Designing a nanobody against a Ruminococcus minor capsid protein

The target is a minor capsid protein from Ruminococcus sp.: MAGVTITLNMAAVKERLQEAAQRAVADTAMAALKDCNYYCKQDQGQLIASSQIHSEPEKGILRWKTPYARRQYYLDAARKKPNPNARKMWAHHAASVHGAEWLLRMQTAFTKYAKER

The starting nanobody, numbered sequentially rather than by an antibody scheme: EVQLVESGGGLVQAGGFLRLSCELRGSTSGPYLMAWFRQAPGKEREFVAGMSSGSFYAEFVKGRFTISRDNAKSTVYLQMSSLKPEDTAIYFCARLDLSGDEITFGEFDYWGRGTQVTVSS

Folding the sequences together gives this model.
């Protein structure tokens, strides 16, 4: 009679799930950044470009960095050219419109990556 | 050092009124923004209202809340009216120095500990 022994390595399972979560966060953050930048003040594109350089998608961190970025985000009115969708508080607006979509994307990506070898 | 102390939370019935206070302690320099955020159980913290020289509000507020300040008392208020059960959350006062060149979504420079608001139906 052949015995079947199943040994679960909980450390390896935990590592796999943590890795899947990190990848899902990165995917979701990159999609969220694109949605935020749809509403971002554009002018010559410095704010948008800065977000692609300074964001840390693997940590879920979305960041814009230019002179006076804080005033541009919260106070100054947005010019509607070249981006007619531009507005102040662009990331808060994107979150209000796309938040449920981002949650679903996070869940779907995590399930996908947790199943991969 | 900057400290933010919220008060005024509590239990109130739907349709009711509540006034939150946030006392700013410590010296400040340069222009800054004061804001209220809220976080319901299991949800992300979300912006409610902000104030510098003028005031502005999240869309879900729809005129029900008013942010104001009393400079003599170094205090910022959130006057809440027409409260709904979905307004139930921990409310946080926050401060952002406006001279900075960096915005990270969801982050302010200083945060209070929060005050609980519970709206019963």
């Amino acid at each position: 009679m052949a015995g079947v022994t199943i040994t679960l390595n909980m450390a390896a399972v935990k590592e796999r799930l943590q890795e899947a979560a990190q990848r899902a966060v990165a995917d979701t953050a990159m999609a969220a950044l694109k949605d935020c930048n749809y509403y971002c003040k554009q002018d010559q594109g410095q704010l948008i470009a800065s977000s692609q350089i300074h964001s840390e998608p693997e940590k879920g961190i979305l960041r814009w960095k230019t002179p006076y970025a804080r005033r541009q985000y919260y106070l100054d009115a947005a010019r509607k050219k070249p981006n007619p969708n531009a507005r102040k508080m662009w990331a808060h607006h994107a979150a209000s419109v796309h938040g449920a979509e981002w949650l679903l994307r996070m869940q779907t990506a995590f399930t996908k990556y947790a199943k991969e070898r | 050092e900057v400290q933010l102390v919220e008060s005024g939370g509590g239990l109130v019935q739907a349709g009711g009124f509540l006034r939150l206070s946030c006392e700013l302690r410590g010296s400040t320099s340069g222009p800054y923004l004061m804001a209220w955020f809220r976080q319901a159980p299991g949800k992300e913290r979300e912006f409610v209202a902000g104030m510098s020289s003028g005031s502005f509000y999240a869309e879900f507020v729809k005129g029900r809340f008013t942010i104001s300040r009393d400079n003599a008392k170094s205090t910022v208020y959130l006057q809440m009216s027409s409260l709904k059960p979905e307004d139930t959350a921990i409310y946080f006062c926050a401060r952002l120095d406006l001279s900075g060149d960096e915005i990270t979504f969801g982050e302010f420079d200083y945060w209070g500990r929060g005050t609980q608001v519970t709206v019963s139906s």

All structures and changes in binding described here are computed, not measured.

1. Per the model, binding after S52G, L96Y and D101Q moves sharply downward from the starting design, which remains the parent. In that parent, CDR2's S52 grazes target L75, while in CDR3, L96 rests on target R70 and Y74, and D101 pairs backbones with target T66. The variant cannot be placed reliably on the target, so its contacts cannot tell us which swap is responsible.

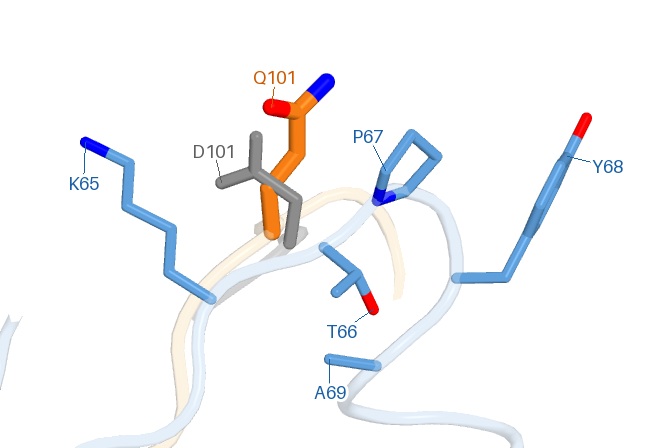
D101Q beside target K65, T66 and P67, with the old side chain gray, the new one orange and the target's residues blue. The close-ups each come from a single predicted structure, whose polar contacts are dashed; only those that persist from model to model count as bonds in the text.

2. What the D101N, T104D and F105L variant does to predicted binding is reduce it greatly. The binder's N101 keeps the backbone pairing with target T66, and D104 turns a hydrogen bond to target R63 into a salt bridge. But L105 loses the phenylalanine's contacts with target H92 and A95 and its backbone bond to L62, lying against Y73 and A91 instead. Binder I103 also leaves target Y74, though it gains other neighbors. The losses may outweigh the gains, and the parent stays.

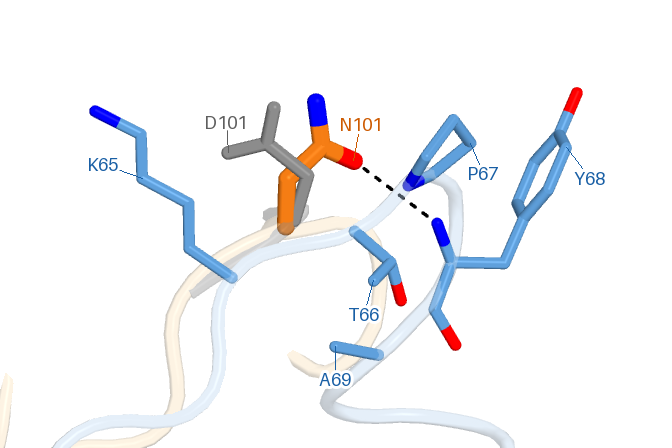
D101N next to target T66, P67 and Y68.

3. The L96V, G100F and F105L change is predicted to hurt binding badly, leaving no dependable model of the complex. Valine shortens the binder's reach toward target R70 and Y74, and phenylalanine adds bulk where glycine only skimmed target Y68, A69 and R70. Both designs containing F105L have now been dropped, which suggests that the ring matters without proving it.

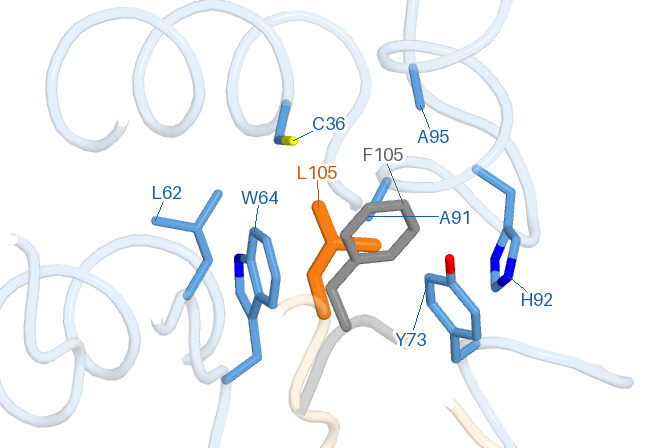
F105L among target L62, Y73, A91, H92 and A95.

4. Next come G100P, D101Q and F108W, all in CDR3: predicted binding improves, and this design becomes the parent. P100 presses against target R70, which glycine hardly reached, and may also stiffen the loop. W108 still lies against target Y74 and adds a hydrogen bond to it, something phenylalanine has no polar group to offer. Q101 keeps its hold on target T66 and P67 but lets go of K65, which binder E102 picks up. Elsewhere, binder L33 gains target L75 and binder I103 gains target W64. The three swaps arrive together, so none can claim the credit alone.

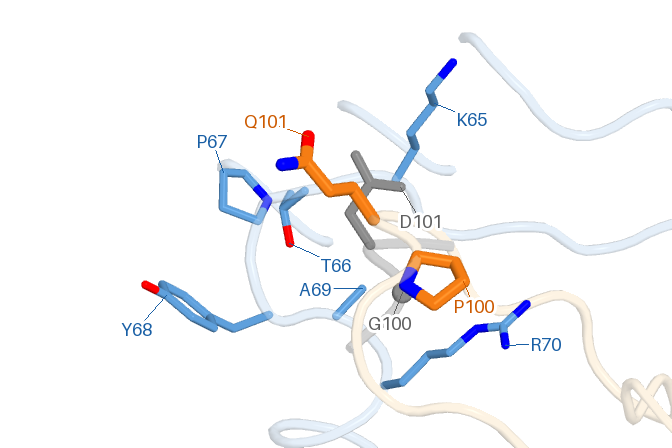
D101Q and G100P along the target stretch from K65 to R70.

5. With P100Y and F105G, modelled binding falls far below the new parent's, and neither swap is kept. No trustworthy arrangement emerges, but the parent shows what is at stake. Its P100 sits on target R70, and its F105 lies among target L62, A91, H92 and A95. Glycine would vacate that largely nonpolar patch, and both swaps could loosen the loop.

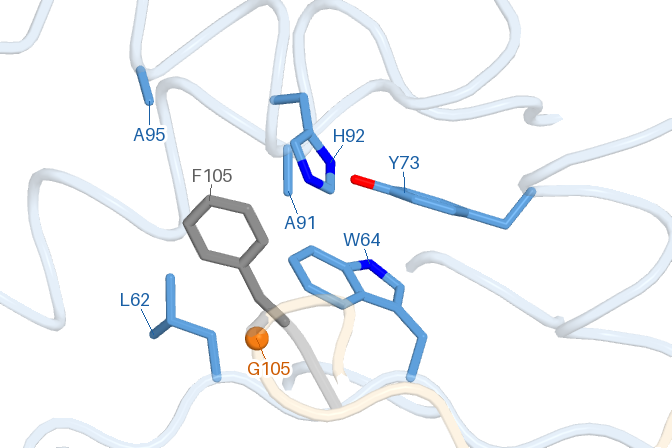
F105G with target L62, A91, H92 and A95.

6. The F56W, I103K and D109S variant greatly reduces predicted binding and is set aside without a credible structure. The parent's I103 nestles among target W64, A69, R70 and Y73, probably a poor home for lysine's positive charge. Serine also gives up the salt bridge from binder D109 to target R70, while tryptophan needs more room than binder F56 takes against target Y74 and M89.

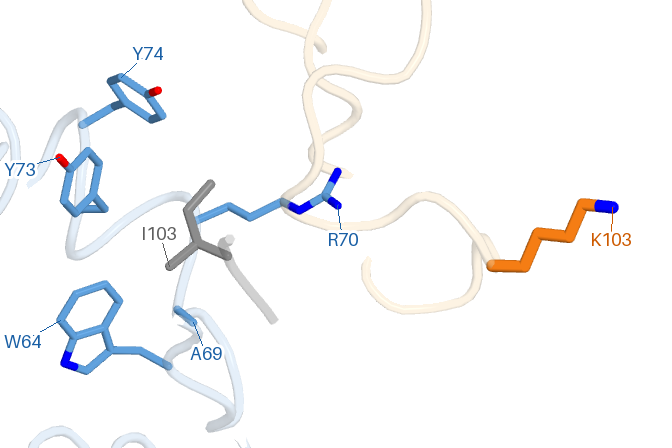
I103K laid onto the parent's pose, near target W64, R70 and Y73.

7. The D97E and I103Y change helps predicted binding, and both swaps pass into the new parent. Binder E97 makes the same hydrogen bond to target R70 as before, through the backbone. Binder Y103 preserves the backbone pairing with target W64 and the contacts with A69, R70 and Y73. It stops packing against target W64 and now both leans on and hydrogen bonds to Y74. An aromatic ring with a polar tip plausibly suits this tyrosine-lined site, although a contribution from D97E cannot be excluded.

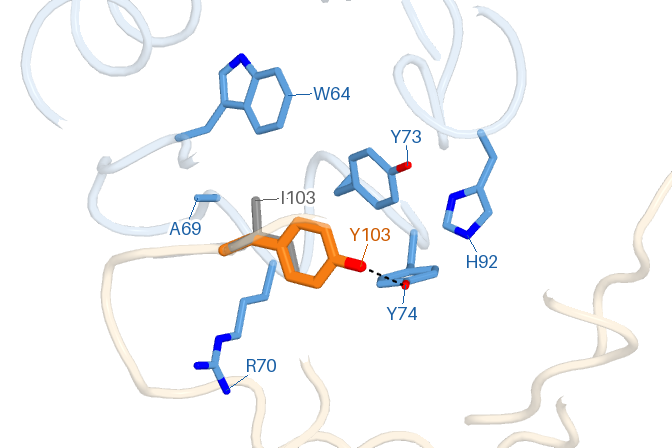
I103Y among target W64, R70, Y73 and Y74.

8. For L33I, L96Y and E102S, the prediction is that binding worsens greatly, with the nanobody's position unresolved. The parent's L33, in CDR1, and L96 both touch target Y74, and reshaping them may spoil that fit. Serine also cannot reproduce binder E102's salt bridge to target R70, and is short for covering R63 and K65. The parent is unchanged.

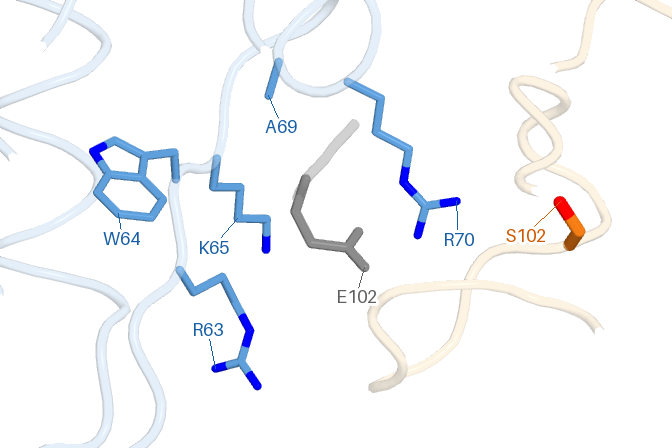
E102S overlaid on the parent's pose, with target R63, K65 and R70.

9. According to the model, S52N, Y103N and F105Y send binding steeply downward, so none is retained. Binder N52 still meets target L75, and Y105 keeps the phenylalanine's contacts with target L62, A91 and H92. The clearest difference is at binder N103, which holds the backbone pairing but loses both the packing and the hydrogen bond with target Y74. Binder F56 also slips off target L75, while framework residue F47 gains target H92. Losing the grip on Y74 is a likely cause, though it is not tested alone.

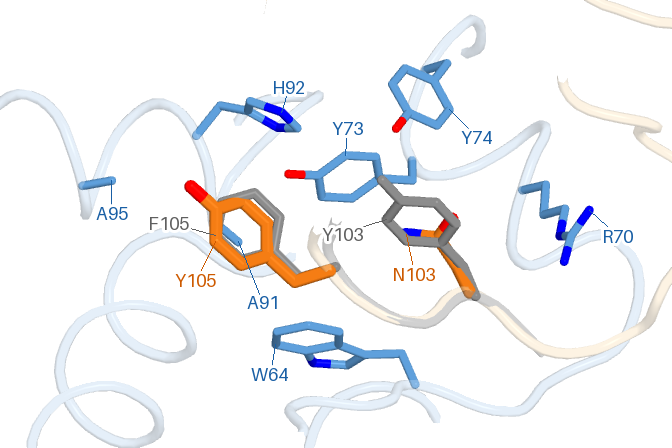
Y103N and F105Y near target Y73, Y74, A91 and H92.

10. What Q101L, Y103T and T104M do to computed binding is cut it severely, and the parent stands. The variant's contacts are too uncertain to read. Threonine is probably too short to span from binder position 103 to target Y74, and methionine lacks the hydroxyl that lets binder T104 hydrogen bond to target R63.

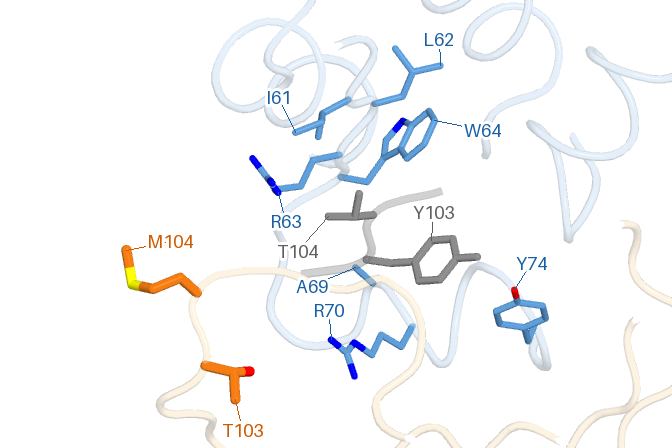
Y103T and T104M placed on the parent's pose, with target R63, W64 and Y74.

11. The S52T, L98A and P100T swaps are expected to hurt binding heavily and are discarded. In the parent, L98 and P100 both lie against target R70, whose long side chain offers nonpolar surface as well as charge, and S52 touches target L75. Trimming the leucine and removing the proline ring may undo the fit around that arginine, but there is no reliable complex to confirm it.

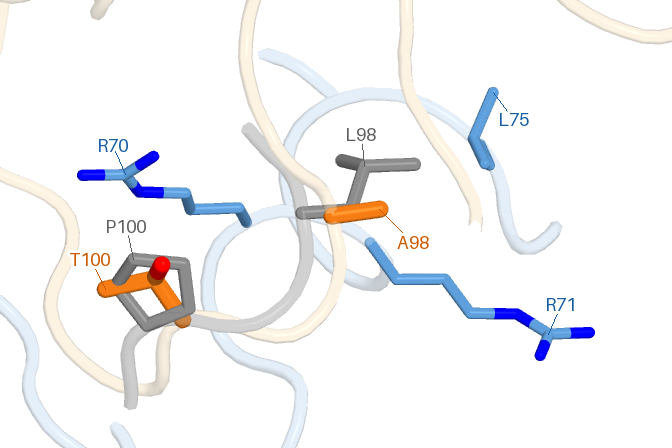
L98A and P100T beside target R70, R71 and L75.

12. Now take L33K and Y103L: predicted binding becomes much worse, and the parent carries on. With no settled placement for the variant, the explanation rests on chemistry. Lysine brings a charge to the spot where binder L33 covers target Y74 and L75. Leucine keeps binder position 103 hydrophobic, but supplies neither an aromatic ring nor a side-chain hydrogen bond to target Y74.

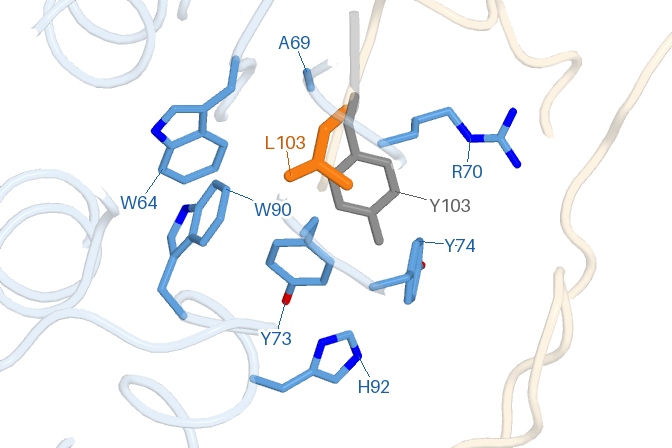
Y103L among target W64, R70, Y73 and Y74.

13. After L33A and E97R, modelled binding drops far below the parent's, and the design is rejected with its geometry in doubt. Alanine would give up much of binder L33's contact with target Y74 and L75. Binder E97 bonds to target R70 through the backbone, which arginine could do too, but placing a positive charge near another may be costly.

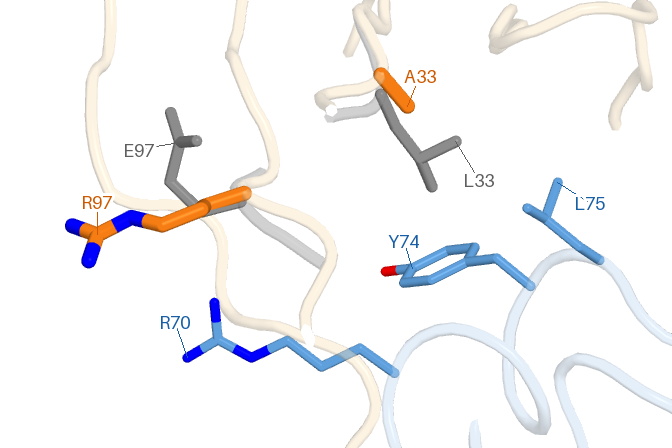
L33A and E97R superimposed on the parent's pose, with target R70, Y74 and L75.

14. The S52Y, P100V and D109Y variant weakens predicted binding by a wide margin and is not kept. Its bound structure is uncertain, but two of the swaps alter partners of target R70: binder P100 loses its ring, and D109 loses the charge behind its salt bridge. Tyrosine may also be too large for the place where binder S52 meets target L75.

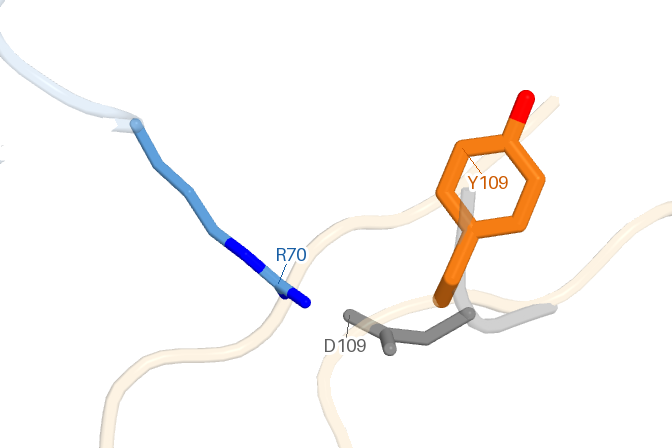
D109Y laid onto the parent's pose beside target R70.

15. The P100G and Y103P change does major harm to predicted binding, yields no convincing complex and leaves the parent in place. Proline has no backbone NH, so at binder position 103 it would probably disrupt the pairing with target W64, besides removing the tyrosine's hydrogen bond to target Y74. Binder position 100 returns to glycine, which only brushed target R70 in the starting design.

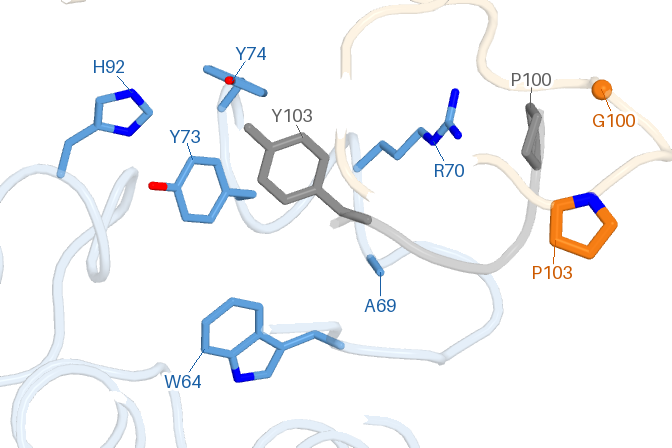
Y103P and P100G overlaid on the parent's pose, near target W64, R70 and Y74.

16. With F56M, P100I and W108S, binding worsens greatly in the model, and the swaps are dropped. The parent's F56, in CDR2, spans target Y74, L75 and M89, while its W108 touches and hydrogen bonds to target Y74. Removing both aromatics may strip that tyrosine of support just as the binder's proline beside target R70 goes. The variant's own contacts cannot be assigned.

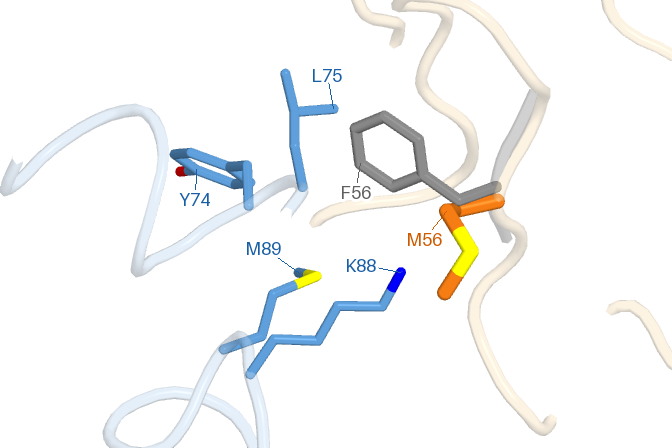
F56M placed on the parent's pose, with target Y74, L75 and M89.

17. Per the model, F56Y and Y103D move binding a long way down, so the parent holds. The first swap adds only a hydroxyl to the binder ring facing target Y74, L75 and M89. The second puts a short, charged group against target A69, R70, Y73 and Y74. Burying that charge may cost more than the nearby arginine repays, although no firm structure backs this reading.

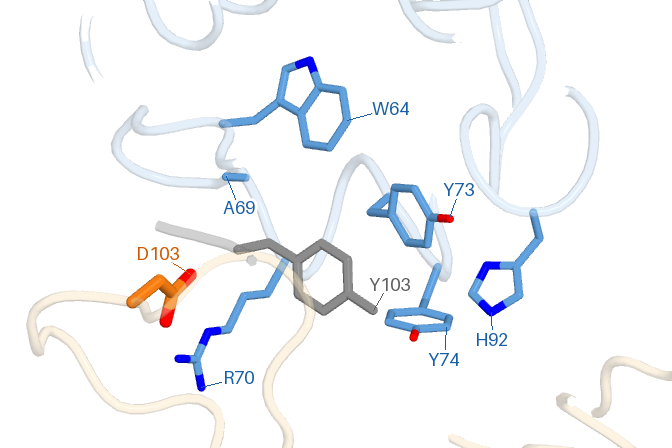
Y103D superimposed on the parent's pose, among target A69, R70, Y73 and Y74.

18. What L96E and Y103Q do to predicted binding is reduce it drastically, and neither is adopted. In the parent, both binder positions present broad nonpolar surfaces to target R70 and Y74. Flexible polar side chains probably replace those surfaces poorly, even though glutamate could in principle pair with the arginine. The model cannot say with confidence how this variant would sit.

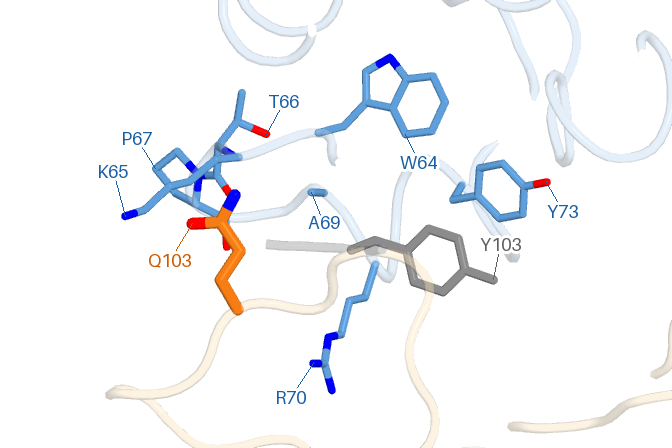
Y103Q laid onto the parent's pose, near target W64, A69, R70 and Y73.

The best overall is design 7, which carries D97E, G100P, D101Q, I103Y and F108W. It is predicted to bind far better than the starting nanobody, and its interface is modelled with confidence.

Its sequence is: EVQLVESGGGLVQAGGFLRLSCELRGSTSGPYLMAWFRQAPGKEREFVAGMSSGSFYAEFVKGRFTISRDNAKSTVYLQMSSLKPEDTAIYFCARLELSPQEYTFGEWDYWGRGTQVTVSS

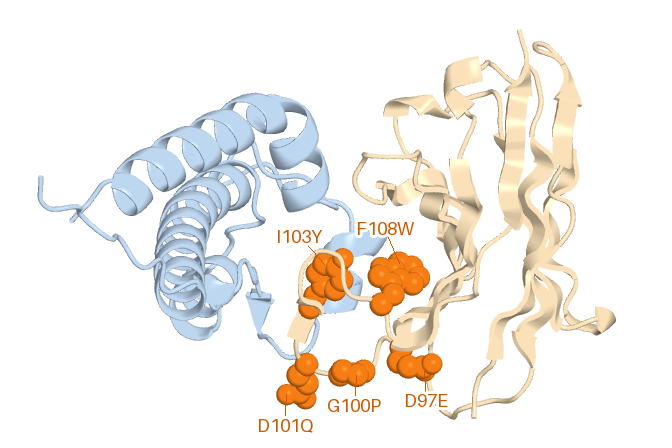
The whole final complex, with the target pale blue, the binder pale orange and the side chains that differ from the start as orange spheres.

The predictions favor a binder whose CDR3 runs along the target's backbone, with binder positions 101, 103 and 105 hydrogen bonding to target T66, W64 and L62 respectively. Tyrosine is the preferred side chain at binder 103, where it reaches target Y74, and phenylalanine at 105 covers target A91 and H92. Between them, T104 offers a hydroxyl to target R63.

Two target residues organize much of the rest. Around Y74 and its neighbor L75, the predictions favor hydrophobic and aromatic binder residues: L33, F56, L96 and a W108 that can also hydrogen bond, with a small S52 alongside. Around target R70, they favor nonpolar contact from binder L96, L98 and P100, together with negative charges at 102 and 109.

The predictions disfavor designs that shrink the binder's aromatics at 103, 105 or 108, put charges at 33, 96 or 103, remove the acids near target R70, or place proline at 103 within the backbone pairing. Because every design changes several residues at once, these preferences are inferred from combinations rather than established for any single swap.